# Side-chain changes in a minibinder against a CoA-binding domain-containing protein

A methionine projects from a strand of the target, a CoA-binding domain-containing protein, and meets the third helix of an 84-residue minibinder. The binder's second helix lies against target loops bearing a phenylalanine and an aspartate. All structures and outcomes here are computed predictions, not experimental results.

Target sequence: MVEFRHDPSVVPEDPNDKIAYPEEYLREILHDVFKVAVLGFHPDYESAAYVQRLKECDYHIIPVNPNLAGEMHVNEVVPASLFDIPSKFDMLQVFGGPEDAMFAAQGIAEHREKLGVKVLWLEPGTWNPEAARLAESAGVRVVMGLDAAEVAERLG

Starting binder: SEELKKRAKRVFKQIVNRLEKYKEKLAEKIENGEELTPADLRRLRSKEEDLGMFLKFHYLYERYGKLAEKRFEKILDYRRKRGR

Predicted starting complex, target first:
């Protein structure tokens, strides 16, 4: 059994000091989510394989990329931005670097009610404790430093 | 084209069959007194989304023909590549 979710106010600054999430916390999140918007998707990146694996766990994946807008990927027409998604969505999954995590958290802090987002999932390369704290302060649950596809395959 | 129409019929039947089989599985759980889980409901929603996406792009193909053909073809190809 994994340890309790780390207190948001004590999020480690160093990614080598990883957060040990209780499995119940991760399971609750993944059971509460269906529509997943994805930032940092591109078919030529490693992230594409992880996104496809999550899709195969029966989530509705909406890859967002202004450079791919209008193309078909992961059985979806790619919107240019989060605001071009025609419906609310449950989880925002982020690939990229720490600056992409902050971009996502700021969007959530400003627009959560409109977007409907309940979860911010920061994939391993997007470690950013300040972004995580910002999203949590806006009422969104955060997972940082874990691969959503691997967790969903284990717990989903 | 006629080839695309034949592929569409085949994919449609697969999507419907998967959805119906899954509904039957859920009906058995209910009959046996088993609780439906959040994962059960997500999987149902996923299969319903597959049908909805197919019908949406089939409708677009019917109305716009060649302008929508590539997108509809990608929907059919995606389904085939998943091995379903």
């Amino acid at each position: 059994m994994v340890e309790f979710r780390h207190d948001p106010s004590v999020v480690p600054e160093d990614p080598n000091d990883k957060i040990a999430y209780p499995e119940e916390y991760l399971r609750e999140i993944l059971h509460d989510v269906f529509k997943v918007a994805v930032l940092g998707f591109h078919p030529d990146y490693e992230s594409a394989a992880y996104v496809q694996r999550l899709k195969e766990c029966d989530y509705h994946i909406i890859p967002v990329n202004p450079n791919l807008a209008g193309e078909m990927h992961v059985n979806e027409v790619v919107p240019a931005s989060l605001f071009d998604i025609p419906s609310k969505f449950d989880m925002l999954q982020v690939f990229g670097g720490p600056e992409d995590a902050m971009f996502a958290a700021q969007g959530i802090a400003e627009h959560r009610e409109k977007l409907g987002v309940k979860v911010l999932w920061l994939e391993p390369g997007t470690w950013n404790p300040e972004a995580a704290r910002l999203a949590e302060s806006a009422g969104v649950r955060v997972v940082m430093g874990l691969d959503a596809a691997e967790v969903a395959e284990r717990l989903g | 084209s006629e080839e695309l129409k034949k592929r569409a019929k085949r994919v449609f039947k697969q999507i419907v069959n998967r959805l119906e089989k899954y509904k039957e599985k859920l009906a058995e759980k209910i009959e046996n007194g088993e609780e439906l889980t959040p994962a059960d409901l997500r999987r149902l929603r996923s299969k319903e989304e597959d049908l909805g996406m197919f019908l949406k792009f089939h409708y677009l193909y019917e109305r716009y023909g060649k302008l929508a053909e590539k997108r509809f073809e990608k929907i059919l190809d995606y389904r085939r590549k998943r091995g379903r």

Each variant is made from, and compared with, the baseline, meaning the best design so far. Changes always refer to the binder.

1. R71N, in helix 3, is assessed for binding, and the variant is predicted to bind far more strongly than the start. Arg71 hydrogen-bonds to the target's Gly70 backbone and rests against Met72 and Val77, whereas asparagine keeps only the Met72 contact. Elsewhere, the binder's Arg80 gains a salt bridge to target Asp58, though it also nears the like-charged Lys55. The shorter side chain may let the helix settle differently, since the local contacts alone do not explain the gain. R71N is carried forward.

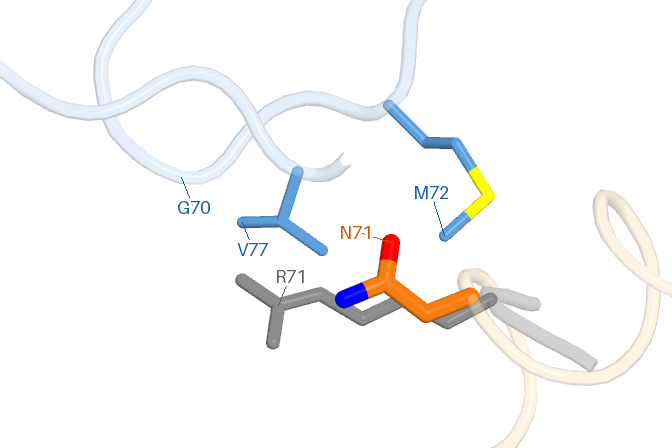
R71N beside target Gly70, Met72 and Val77, with the old side chain gray, the new one orange and target residues blue. In every panel, a dashed line is a polar contact in that particular model; a bond that most other predictions lack is treated as absent in the text.

2. The modeled complex suggests that R42H with S46Y, both in helix 2, greatly loosens binding. In the baseline, Arg42 lies against the target's Phe34, Asp58 and Tyr59 and hydrogen-bonds to its Cys57 backbone, while Ser46 touches target Asp58. The variant has no reliable placement. Histidine may lack the reach, or tyrosine may crowd the loop.

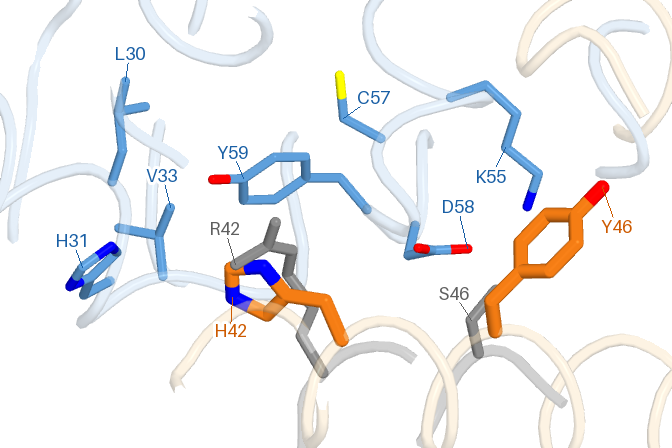
R42H and S46Y near target Cys57, Asp58 and Tyr59.

3. The R42K and M53L variant is expected to lose much of its affinity. Lysine keeps the charge of Arg42 but lacks its flat, hydrogen-bonding guanidinium group. Further along helix 2, branched leucine replaces a flexible methionine that meets target Glu76. The modeled arrangement is uncertain, and either change could be responsible.

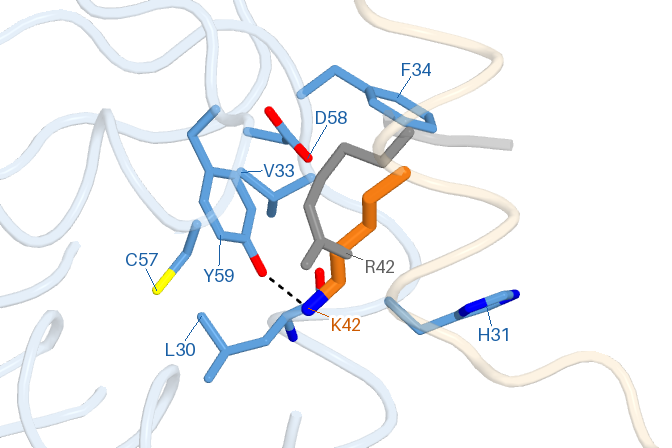
R42K near target Phe34, Cys57, Asp58 and Tyr59.

4. Assessed alone, M53Y is predicted to bind far less strongly than the baseline. Tyrosine retains methionine's contact with target Glu76 and adds Asn75, while the binder's Ser46 gains a hydrogen bond to target Asp58. These additions do not explain the loss, though a rigid ring may fit less comfortably than methionine.

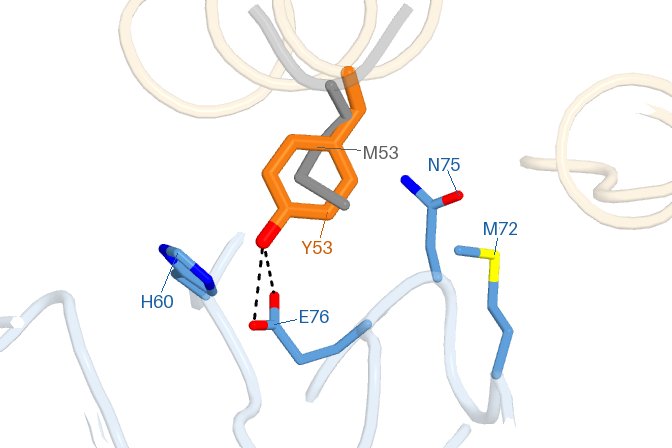
M53Y with target His60, Met72, Asn75 and Glu76.

5. Modeling suggests that R45M with R80G sharply weakens binding. Arg45 in helix 2 leans on target Phe34, and Arg80 in helix 3 pairs with target Asp58. No dependable complex emerges for the variant. Removing positive charge may hurt, and glycine may also destabilize the helix.

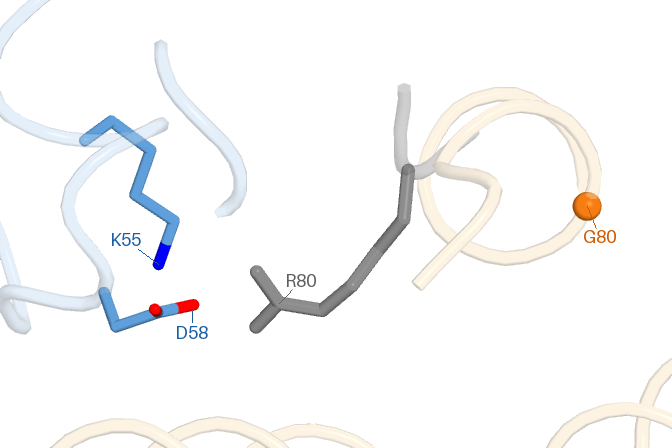
R80G with target Lys55 and Asp58.

6. The S46P and Y78F variant is predicted to suffer a large drop in affinity. Ser46 sits against target Asp58, and Tyr78 in helix 3 against target Asn75, but their replacements cannot be placed with confidence. Proline tends to break helices and phenylalanine lacks tyrosine's hydroxyl, so either could contribute.

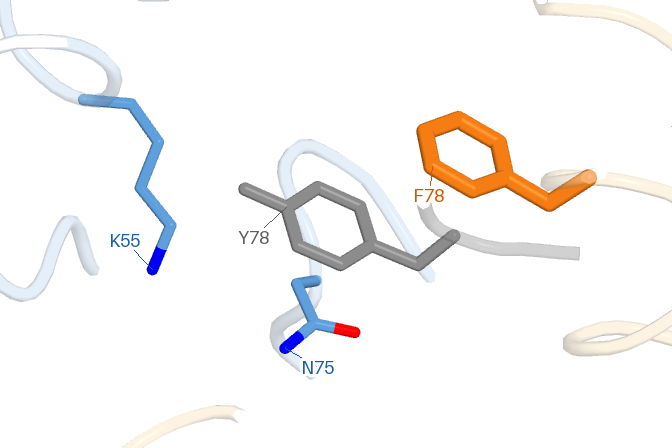
Y78F with target Lys55 and Asn75.

7. When S46D is assessed by itself, its computed binding is far weaker than the baseline's. Although the resulting geometry is uncertain, the change puts a carboxylate where a small, neutral serine touches target Asp58. Repulsion between the acids is a plausible cause.

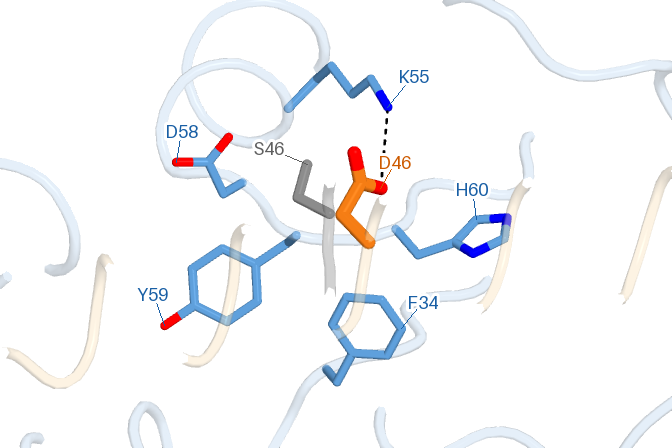
S46D near target Lys55, Asp58 and His60.

8. The model indicates that P38N with R45Y, both in helix 2, loosens binding greatly. Pro38 rests on target His31 and Arg45 on target Phe34, and the variant finds no trustworthy position. This result and variant 5 both fit a preference for arginine beside the aromatic ring, but neither isolates it.

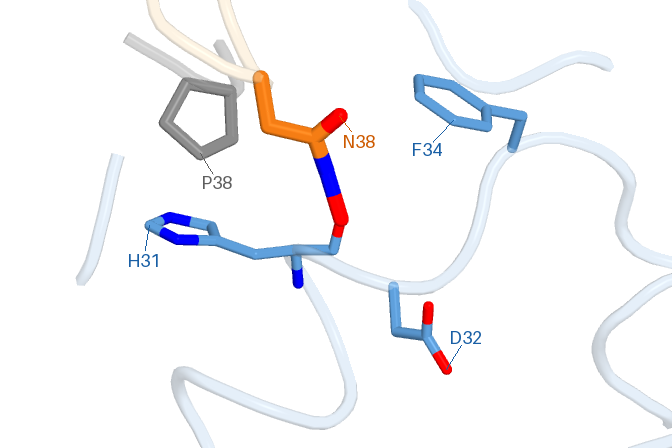
P38N with target His31, Asp32 and Phe34.

9. The E49A and F57I variant, altered in helix 2, is expected to gain affinity. Glu49 lies against target Phe34, whereas alanine only grazes target His60. Isoleucine keeps Phe57's contact with target Met72 but gives up Val77. Meanwhile, the binder's Asp50, Met53 and Asn71 pick up contacts with the target's Asn75, Met72 and Gly70 backbone, respectively. Smaller side chains may let their neighbors sit closer. Both changes join the baseline.

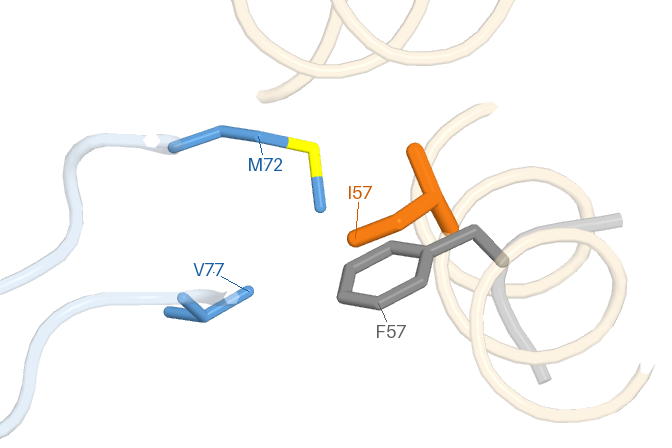
F57I with target Met72 and Val77.

10. A49L and D50T are assessed together, and predicted binding falls far below the baseline. Leucine makes fuller contact with target His60, but threonine loses Asp50's hydrogen bond to target Asn75. The binder's Met53 also leaves target Met72, and its Asn71 loses hydrogen bonds to the target backbone. Added bulk, the missing aspartate or both may unseat the helices.

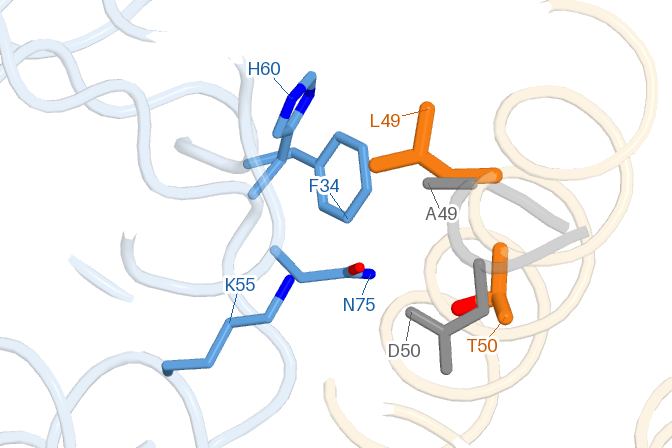
A49L and D50T with target Phe34, Lys55, His60 and Asn75.

11. The modeled complex suggests that R79D with R84L leaves binding about unchanged. Position 79, in helix 3, has no persistent target contact with either side chain. At the binder's tail, leucine loses Arg84's hydrogen bond to the target's Glu56 backbone. The binder's Arg80 also loses its salt bridge while its Tyr78 gains contact with target Val74, so the effects may be small or offsetting. Neither change is kept.

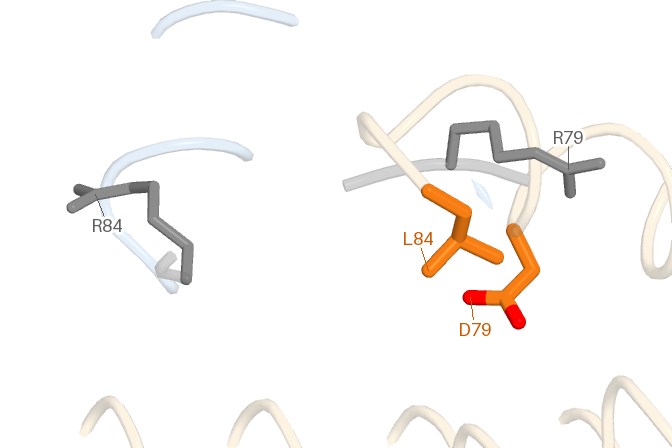
R84L and R79D, with no target residue near enough to draw.

12. The R79Q and R82H variant is predicted to gain affinity. Neither helix 3 arginine engages the target steadily, but Gln79 hydrogen-bonds to target Asn75, and His82 both touches and hydrogen-bonds to target Gln52. The binder's Tyr78 bonds to Gln52 too. Salt bridges form from binder Asp50 to target Lys55 and from binder Lys74 to target Glu71, while those from binder Arg43 and Arg80 to target Asp58 disappear. Shorter polar side chains seem to suit the target's amides here. Both changes are carried forward.

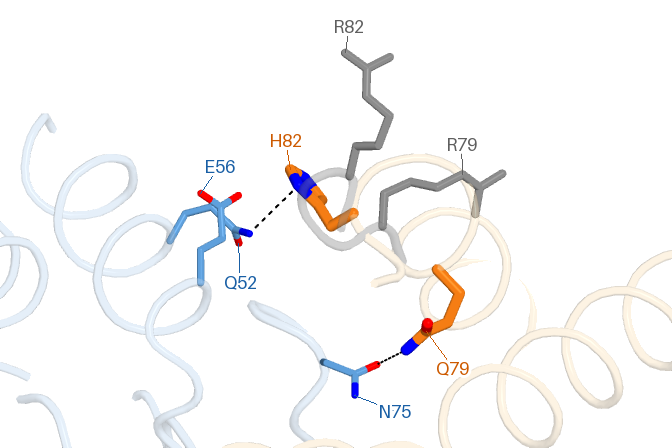
R82H and R79Q with target Gln52, Glu56 and Asn75.

13. With N71V and Y78M assessed as a pair, computed binding is far weaker than the baseline's. Valine still touches target Met72 but cannot reproduce asparagine's hydrogen bonds to the Gly70 and Met72 backbone. Methionine lies along target residues Met72 to Asn75 and forfeits tyrosine's bond to Gln52, which the binder's His82 also releases. Nonpolar contact apparently fails to replace these polar links, though the share of each change is unknown.

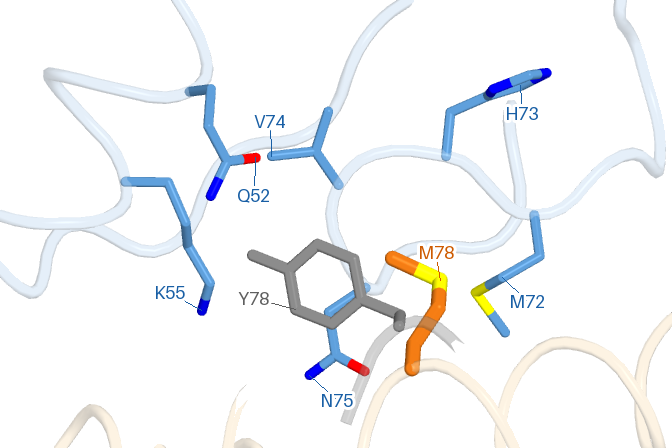
Y78M near target Gln52, Met72, His73, Val74 and Asn75.

14. Modeling suggests that N71H with K74Y, both in helix 3, makes little difference to binding. Histidine preserves the hydrogen bond to target Gly70. Tyrosine trades lysine's salt bridge with target Glu71 for contact with His73 and backbone bonds to the target's Val74 and Asn75. The binder's Ile75, Tyr78 and Gln79 lose contacts, perhaps canceling that benefit. The baseline stays.

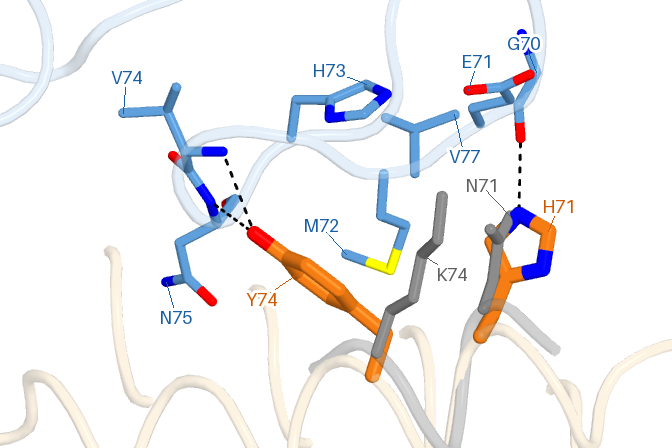
K74Y and N71H along target residues Gly70 to Asn75.

15. The R42L and M53K variant is expected to lose a great deal of affinity. Leucine cannot supply Arg42's hydrogen bonds to the target's Tyr59 and Cys57 backbone. Lysine brings a charge to where Met53 meets the target's Met72 and Glu76. With no reliable bound structure, either explanation remains tentative.

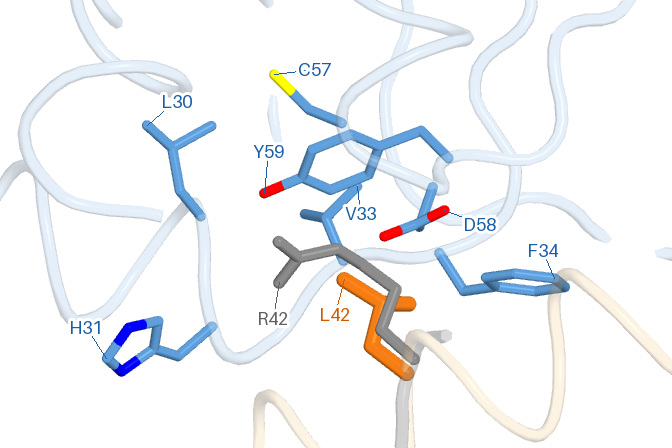
R42L near target Phe34, Cys57, Asp58 and Tyr59.

16. D50W is assessed alone, and the variant is predicted to bind less strongly than the baseline. Aspartate forms a salt bridge with target Lys55 and a hydrogen bond with Asn75, while tryptophan merely rests against both. The binder's Met53 gains contact with target Asn75, but the extra packing appears not to repay the lost polar interactions. The change is dropped.

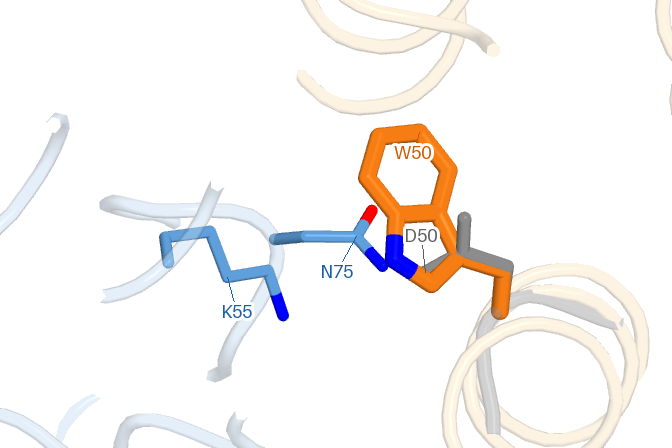
D50W with target Lys55 and Asn75.

The best design overall is variant 12, which carries E49A, F57I, R71N, R79Q and R82H. It is predicted to bind far more strongly than the start, with a confidently modeled interface.

Final binder: SEELKKRAKRVFKQIVNRLEKYKEKLAEKIENGEELTPADLRRLRSKEADLGMFLKIHYLYERYGKLAEKNFEKILDYQRKHGR

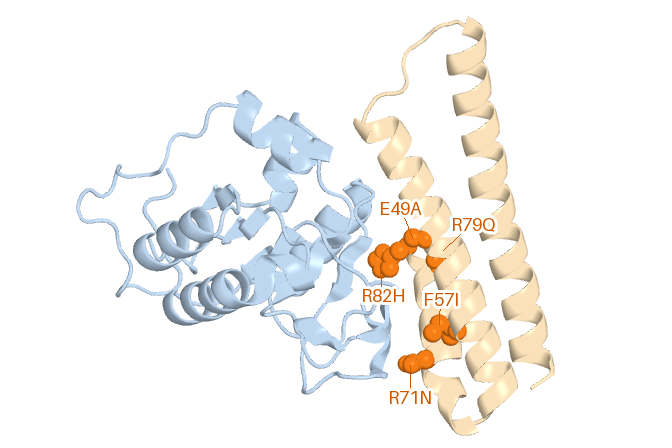
The whole final complex, with the target pale blue, the binder pale orange and side chains that differ from the start as orange spheres.

Along binder helix 2, the predictions favor a small, neutral serine at 46 beside target Asp58, aspartate at 50 for target Lys55 and Asn75, and flexible methionine at 53 against target Met72 and Glu76. Paired changes also support keeping Pro38, Arg42 and Arg45 against the target's His31, Phe34 and Tyr59 patch, and using the smaller Ala49 and Ile57.

Along helix 3, they favor asparagine over arginine at 71, next to the target's strand backbone, with histidine tolerated alongside Tyr74. The binder's Lys74 and Ile75 cover target Met72, while Tyr78, Gln79 and His82 offer hydrogen bonds to the target's Gln52 and Asn75.

The clearest things to avoid are an acid at binder position 46 and a large aromatic at 50 or 53. Replacing Arg42, or making 71 and 78 nonpolar together, is also disfavored, though that evidence comes only from combined changes.